Substitutions in a minibinder against an antitoxin SocA-like Panacea domain

The target was the antitoxin SocA-like Panacea domain-containing protein from Enterobacterales.

Target sequence: MYSPVQVANRFVMLGNQHQNPLTHMQLQKLTYIAHGYYLAFTGRPLLNEFVSAWKYGPVIPGMYDAFKNYGNKPVASPAMAPQGMTPMDPQADSVIGAVYQYYGNKDGIELSTLTHMPGTPWSQAYTGLSSTIIPNEIIKSYYNALITNQQACQGL

Starting binder sequence: SKYFTEEDRENLIVIEDLRNVTEKAKKLIAYYVLFLGLTAEEIMDVFEKSEEEVEEIFRMEEEIRKNQ

Structure prediction before any mutation:
């Protein structure tokens, strides 16, 4: 498991490498999506912190303060992570890379829409109470269903 | 504003982008109407939308409900 800031920093680096600097909203959603796919592929959590169902969508509170000072502007550089430069396992790097490839060019509004739609983990977990935790089992089940549908749509 | 709560303050990164006048922003706010029951006054105050934009958002929400 890795800190949310460490995972988000990998997305910051990928965005910068592709001349596609990412906003805080994009980092929140990409990190959440990577956690979902990693749960589905491995059965284990990517993140060592919980995802919360906030009023306006899934948020990872543990990375919020690290990037909030950018507002809606692109994040220029990695933030200080609690684990520093801990090497990620090859599966985590592969999932982060694939999530960037499929989702990294979607803007924050589009990513927020995808994670807030009916049937999403957020919609299942949100009770109207602030800071409700989204259980990893709900996230895993949702992303397993997405993988099954994506494989069917790939025509193989 | 009277509709901007402490929870909204924590969600500021979403709210600021939704103040832009785009079809994507209106569609996401329509999902918020569906799930949160936002009023016209809340949408105008929190997301800084005109009455015309609010009417469009409610039409989008109605279409989303019909297609559930």
């Amino acid at each position: 498991m890795y800190s949310p800031v460490q995972v988000a920093n990998r997305f910051v680096m990928l965005g910068n490498q592709h001349q596609n600097p990412l906003t805080h909203m994009q980092l929140q959603k990409l990190t959440y999506i990577a956690h979902g796919y990693y749960l589905a592929f491995t059965g284990r959590p990517l993140l060592n912190e919980f995802v919360s169902a906030w009023k306006y969508g899934p948020v990872i509170p543990g990375m919020y303060d690290a990037f909030k000072n950018y507002g809606n502007k692109p994040v220029a550089s990695p933030a200080m992570a609690p684990q520093g430069m801990t090497p990620m396992d090859p599966q985590a790097d592969s999932v982060i890379g694939a999530v960037y490839q499929y989702y990294g060019n979607k803007d924050g509004i589009e990513l927020s829409t995808l994670t807030h739609m009916p049937g999403t983990p957020w919609s299942q977990a949100y009770t109207g109470l602030s800071s409700t935790i989204i259980p990893n089992e709900i996230i895993k089940s949702y992303y397993n269903a997405l993988i099954t549908n994506q494989q069917a749509c790939q025509g193989l | 504003s009277k509709y901007f709560t402490e929870e909204d303050r924590e969600n500021l990164i979403v709210i600021e982008d939704l103040r832009n006048v785009t079809e994507k922003a209106k569609k996401l706010i329509a999902y918020y109407v569906l799930f949160l029951g936002l009023t016209a006054e809340e949408i105008m105050d929190v997301f800084e939308k005109s009455e015309e934009e609010v009417e469009e958002i409610f039409r989008m929400e109605e279409e989303i409900r019909k297609n559930q």

All structures and binding outcomes described here were computed, and none was measured in an experiment.

The first mutant had proline in place of Leu28, in the binder's second helix, and the substitution was predicted to undermine the interaction. Neither it nor the starting design, which served as the baseline, could be placed reliably on the target, so there were no contacts to compare. Proline has no backbone amide hydrogen and may have disturbed the helix.

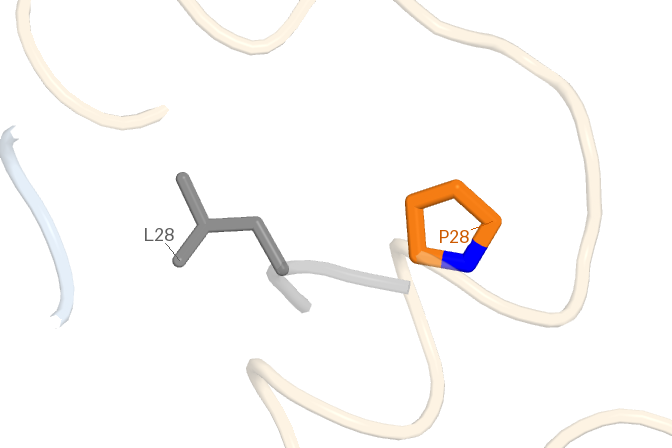
Proline in place of Leu28, with no target residue near enough to draw; in close-ups the old side chain is gray, the new one orange and target residues blue. In every panel, a dashed line is a polar contact in that particular model; some don't hold up in repeat predictions, and the text doesn't count them.

Relative to the baseline, serine in place of Leu36 made the predicted interaction neither stronger nor weaker. A hydrophobic side chain in the second helix became small and polar, but the binder's position was uncertain either way.

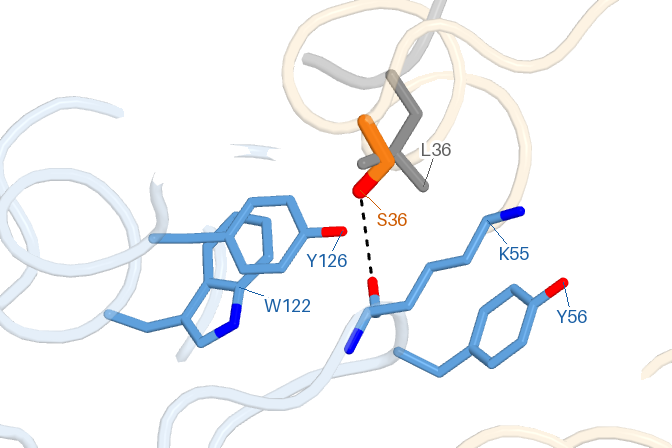
Serine in place of Leu36, with target Lys55, Tyr56, Trp122 and Tyr126.

The complex with alanine in place of Ile13, in the first helix, was likely no different from the baseline in modelled strength. Trimming the side chain to a methyl group left the binder still without a dependable binding mode.

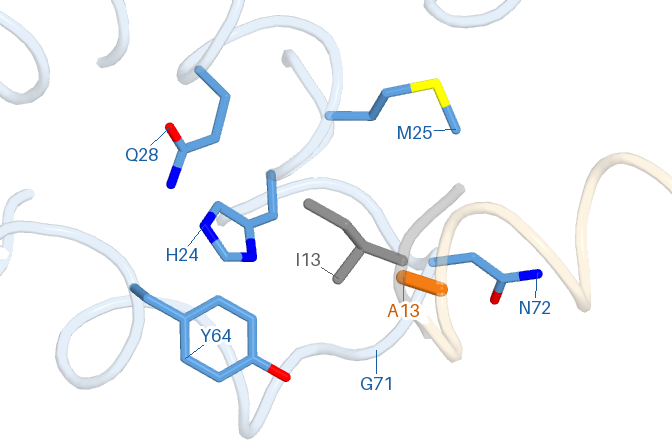
Alanine in place of Ile13, with target residues including His24, Met25, Gln28 and Tyr64.

With leucine in place of Asp17, the predicted interaction stayed about where it had been. Exchanging this first-helix acid for a hydrophobic group did not settle the binder onto the target.

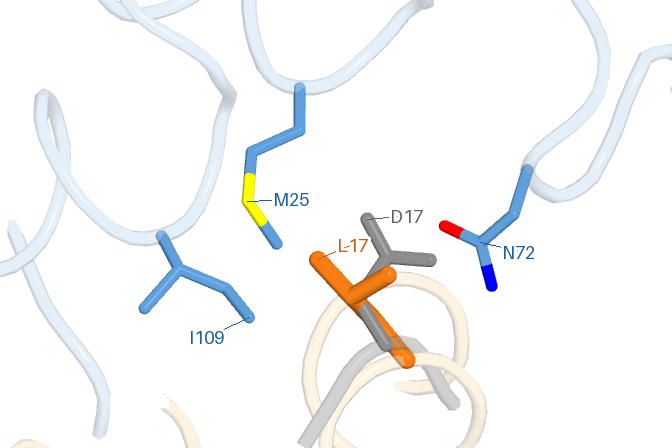
Leucine in place of Asp17, with target Met25, Asn72 and Ile109.

Lysine in place of Tyr31 made the computed interaction weaker than the baseline's. The second helix lost an aromatic ring and gained a flexible positive charge, but neither version docked convincingly, so no contact explained the decline.

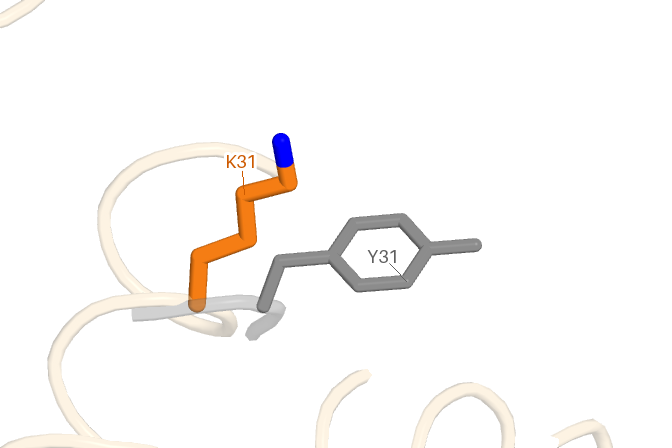
Lysine in place of Tyr31, with no target residue near enough to draw.

The mutant bearing both proline in place of Tyr31 and valine in place of Leu34 was predicted to form a looser complex. Its placement was again unreliable. Both new residues suit helices less well than those they replaced, though their effects could not be separated.

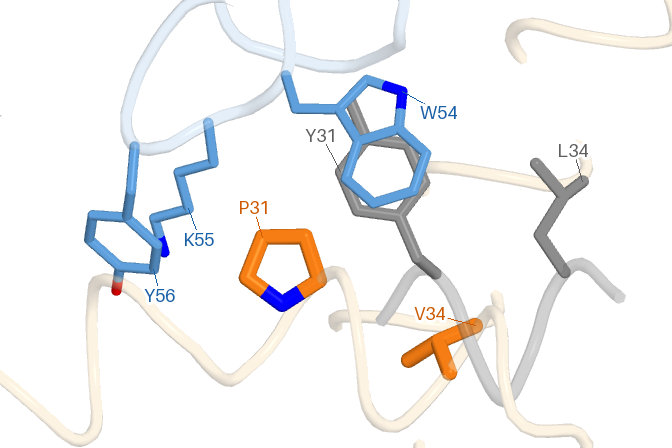
Proline in place of Tyr31 and valine in place of Leu34, with target Trp54, Lys55 and Tyr56.

Once tryptophan was put in place of Ile13, the predicted interaction was greatly strengthened, and this mutant became the baseline. The binder now adopted a well-defined position, with the indole against the target's helical residues His24, Met25, Gln28 and Tyr64, along with Val59 on a strand and Gly71 in a loop. The broad, flat ring probably anchored the binder by covering a surface that neither isoleucine nor alanine could span.

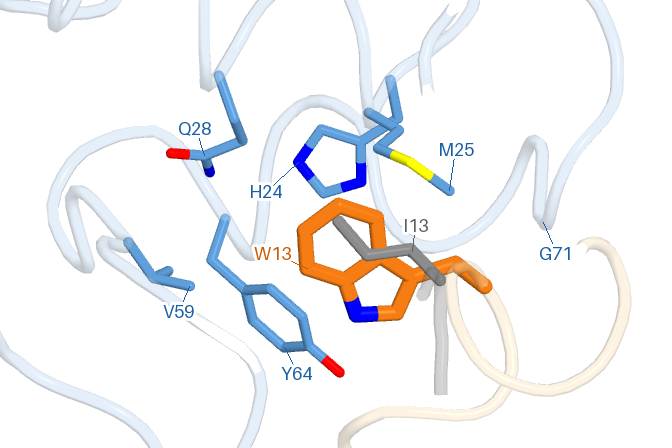
Tryptophan in place of Ile13, with target His24, Met25, Gln28, Val59, Tyr64 and Gly71.

Relative to this baseline, tyrosine in place of Trp13 weakened the modelled interaction. The smaller ring still met target His24, Met25 and Tyr64, but no longer reached Gln28, Val59 or Gly71. A new hydrogen bond from binder Glu7 to the backbone of target Lys55 did not compensate. The site seemed to need the size and shape of an indole as well as its aromatic character.

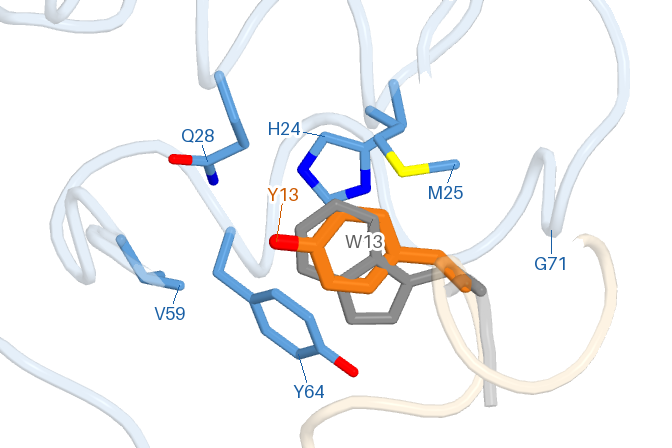
Tyrosine in place of Trp13, with target residues including His24, Met25, Gln28, Val59 and Tyr64.

The complex with methionine in place of Glu7, early in the first helix, was predicted to be looser than the baseline. Glutamate had rested against target Lys55, and methionine kept that contact while also reaching Ser130. The contacts therefore did not account for the loss, although a carboxylate may simply be the better neighbour for a lysine and a serine.

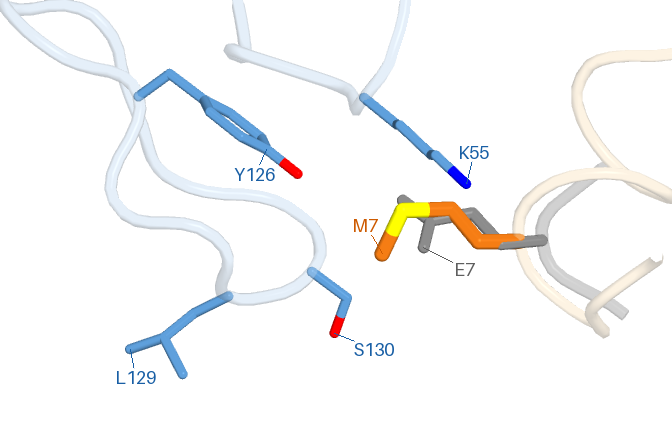
Methionine in place of Glu7, with target Lys55, Tyr126, Leu129 and Ser130.

With lysine in place of Leu18, the predicted interaction was severely undermined. This first-helix leucine had made a hydrophobic contact with target Ile109, and the mutant could no longer be docked with any certainty. A charged amine was presumably costly to hold against that nonpolar side chain.

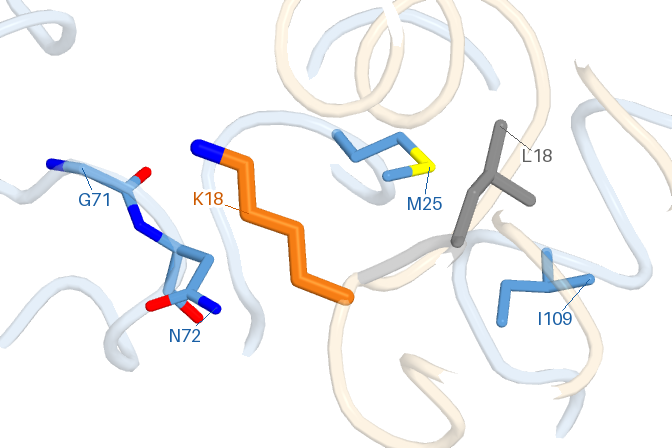
Lysine in place of Leu18, with target Met25, Gly71, Asn72 and Ile109.

Arginine in place of Asn11, also in the first helix, made the computed interaction much weaker than the baseline's. The compact asparagine had lain against target Tyr56, whereas the mutant had no defined binding mode. Arginine may have been too long for the space, and its charge would also have come near target Lys55.

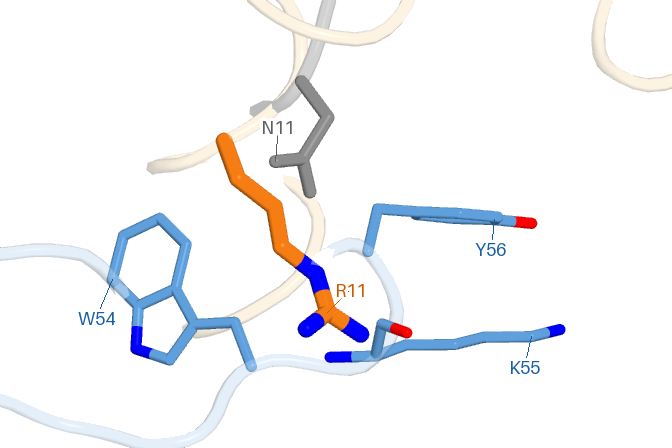
Arginine in place of Asn11, with target Trp54, Lys55 and Tyr56.

The binder bearing proline in place of Asp17 was predicted to form a tighter complex, and it became the baseline, retaining Trp13. Aspartate had contacted target Met25 and hydrogen-bonded to Asn72. Proline gave up that bond and fitted against both residues, while binder Glu7 gained a hydrogen bond to target Ser130. A compact, uncharged ring may have suited the edge of Met25 better, or proline may have usefully reshaped the helix. Leucine had done nothing here, but it was tried before the binder had a settled position, so it made a poor comparison.

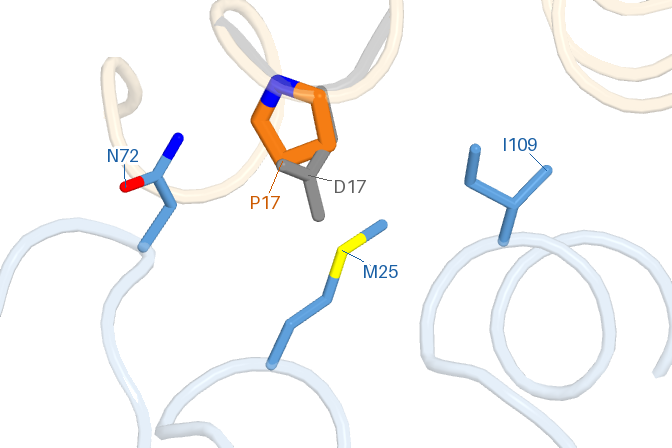
Proline in place of Asp17, with target Met25, Asn72 and Ile109.

Once glutamine in place of Phe35 and lysine in place of Glu42 were introduced together, the predicted interaction was strengthened, and both were carried into the new baseline. Phe35, in the second helix, had leaned on target His116, Met117, Pro118, Trp122 and Ser123. Glutamine stayed against His116, Pro118 and Trp122 and added hydrogen bonds to Ser123 and to both the side chain and backbone of His116. Binder Leu36 also came into contact with Trp122.

In the third helix, Glu42 had made no persistent contact, and Lys42 sat near the like charge of target Lys55, which lost its salt bridge to binder Asp8. An amide satisfying the target's polar groups offered the more obvious explanation for the gain, but neither substitution was tried alone, so neither could be given the credit.

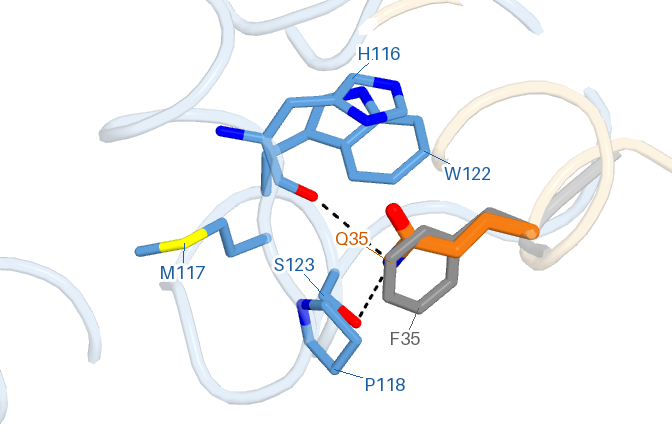
Glutamine in place of Phe35, with target His116, Met117, Pro118, Trp122 and Ser123.

Relative to that baseline, methionine in place of Leu28 made the modelled interaction weaker. Leucine had nestled against Ile109, Ser112 and Thr113 along a target helix. Methionine kept Ser112 and Thr113 but traded Ile109 for His116. Binder Gln35 lost its packing against His116, and Pro17 lost touch with target Met25. The longer, unbranched chain perhaps nudged the binder out of its fit. Since proline had also fared worse here, leucine's particular shape appeared to matter.

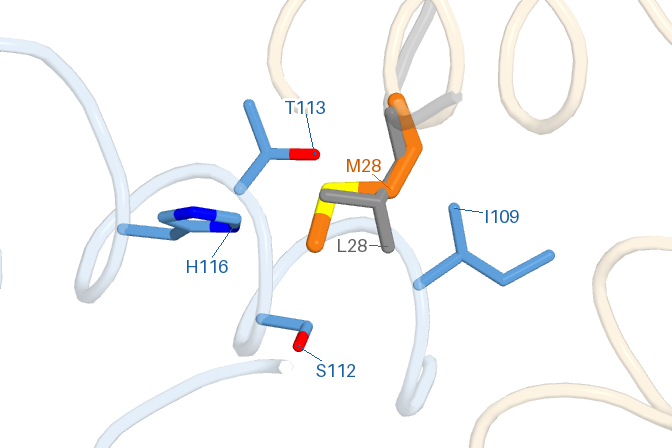
Methionine in place of Leu28, with target Ile109, Ser112, Thr113 and His116.

The complex with glutamate in place of Phe47 was predicted to be far looser than the baseline. From the third helix, the phenyl ring had contacted target Tyr56, and with glutamate the binder's placement became uncertain. Swapping the ring for a charge probably removed nonpolar cover from Tyr56, and may also have unsettled the binder's own helical packing.

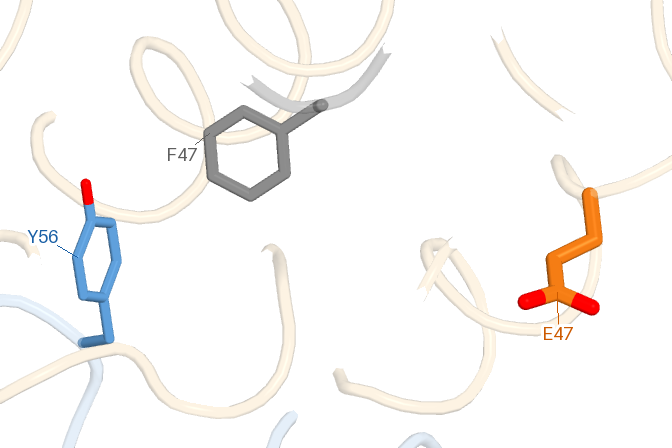
Glutamate in place of Phe47, with target Tyr56.

With glutamine in place of Asp8 and lysine in place of Leu18, the computed interaction was badly undermined. Asp8 had hydrogen-bonded to target Tyr56 and Leu18 had touched Ile109, but the mutant had no trustworthy position on the target. Lys18 alone had already caused a similar collapse in an earlier baseline, so the result said little about Gln8.

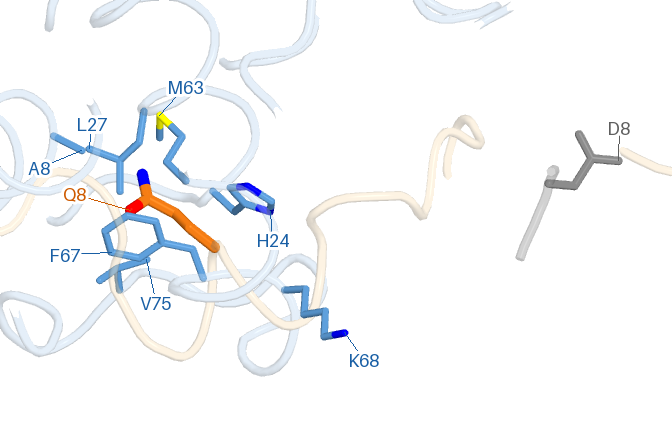
Glutamine in place of Asp8, with target residues including His24, Leu27, Met63, Phe67 and Lys68.

Histidine in place of Lys42 made the predicted interaction weaker than the baseline's. Histidine only grazed target Lys55 and Tyr56, the close pairing of positive charges was gone, and binder Asp8 recovered its salt bridge to Lys55. Those changes looked favorable, so the contacts did not explain the result, and the apparent repulsion proved a poor guide.

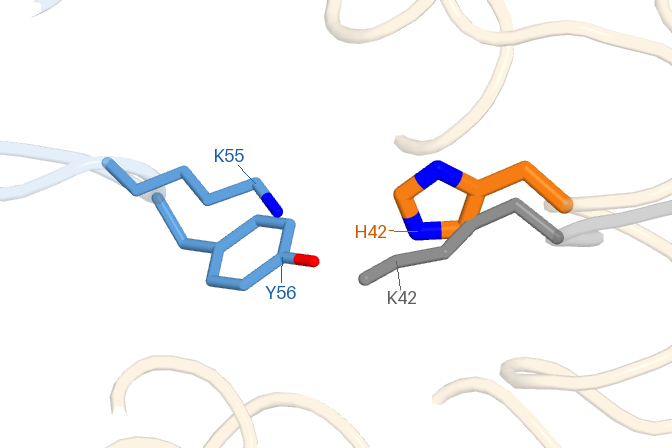
Histidine in place of Lys42, with target Lys55 and Tyr56.

The best design overall thus carried Trp13, Pro17, Gln35 and Lys42. It was predicted to bind far better than the starting design, through a confidently modelled interface.

Final binder sequence: SKYFTEEDRENLWVIEPLRNVTEKAKKLIAYYVLQLGLTAEKIMDVFEKSEEEVEEIFRMEEEIRKNQ

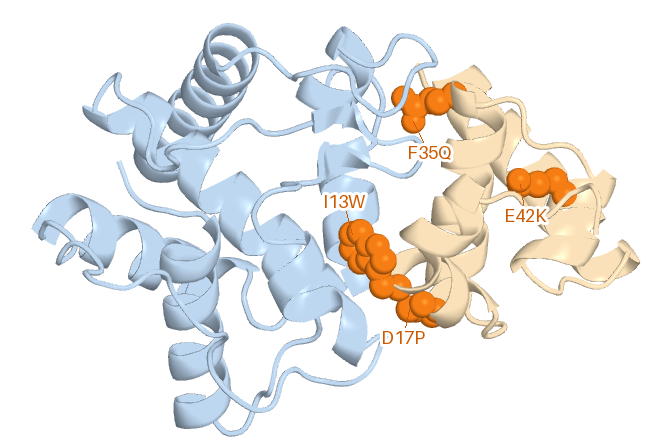
The whole final complex, with the target pale blue, the binder pale orange and side chains that differ from the start as orange spheres.

Taken together, the predictions favored, above all, tryptophan at binder position 13, against target His24, Met25, Gln28, Val59 and Tyr64, with proline at 17 beside Met25 and Asn72. Target Ile109 was best served by branched hydrophobic side chains, the leucines at binder positions 18 and 28. Target Tyr56 was surrounded by the binder's compact Asn11, aromatic Tyr32 and Phe47, aliphatic Ile15 and Leu36, and hydrogen-bonding Asp8, although Tyr32 and Ile15 were never varied.

On the polar side, the predictions favored glutamate at binder position 7, near target Lys55 and Ser130, and, as a pair, glutamine at 35, bonded to His116 and Ser123, with lysine at 42. Binder Tyr31 covered target Thr113, Met117 and Pro118, and binder Lys24 formed salt bridges with target Asp107 and Glu110, an arrangement that went untested. The changes to avoid, by these predictions, were chiefly a charge at the hydrophobic positions 18 or 47 and a long basic side chain at 11. Smaller predicted losses came with a smaller ring at 13, methionine at 7 or 28, histidine at 42, and, in the starting design, proline at 28 or lysine at 31.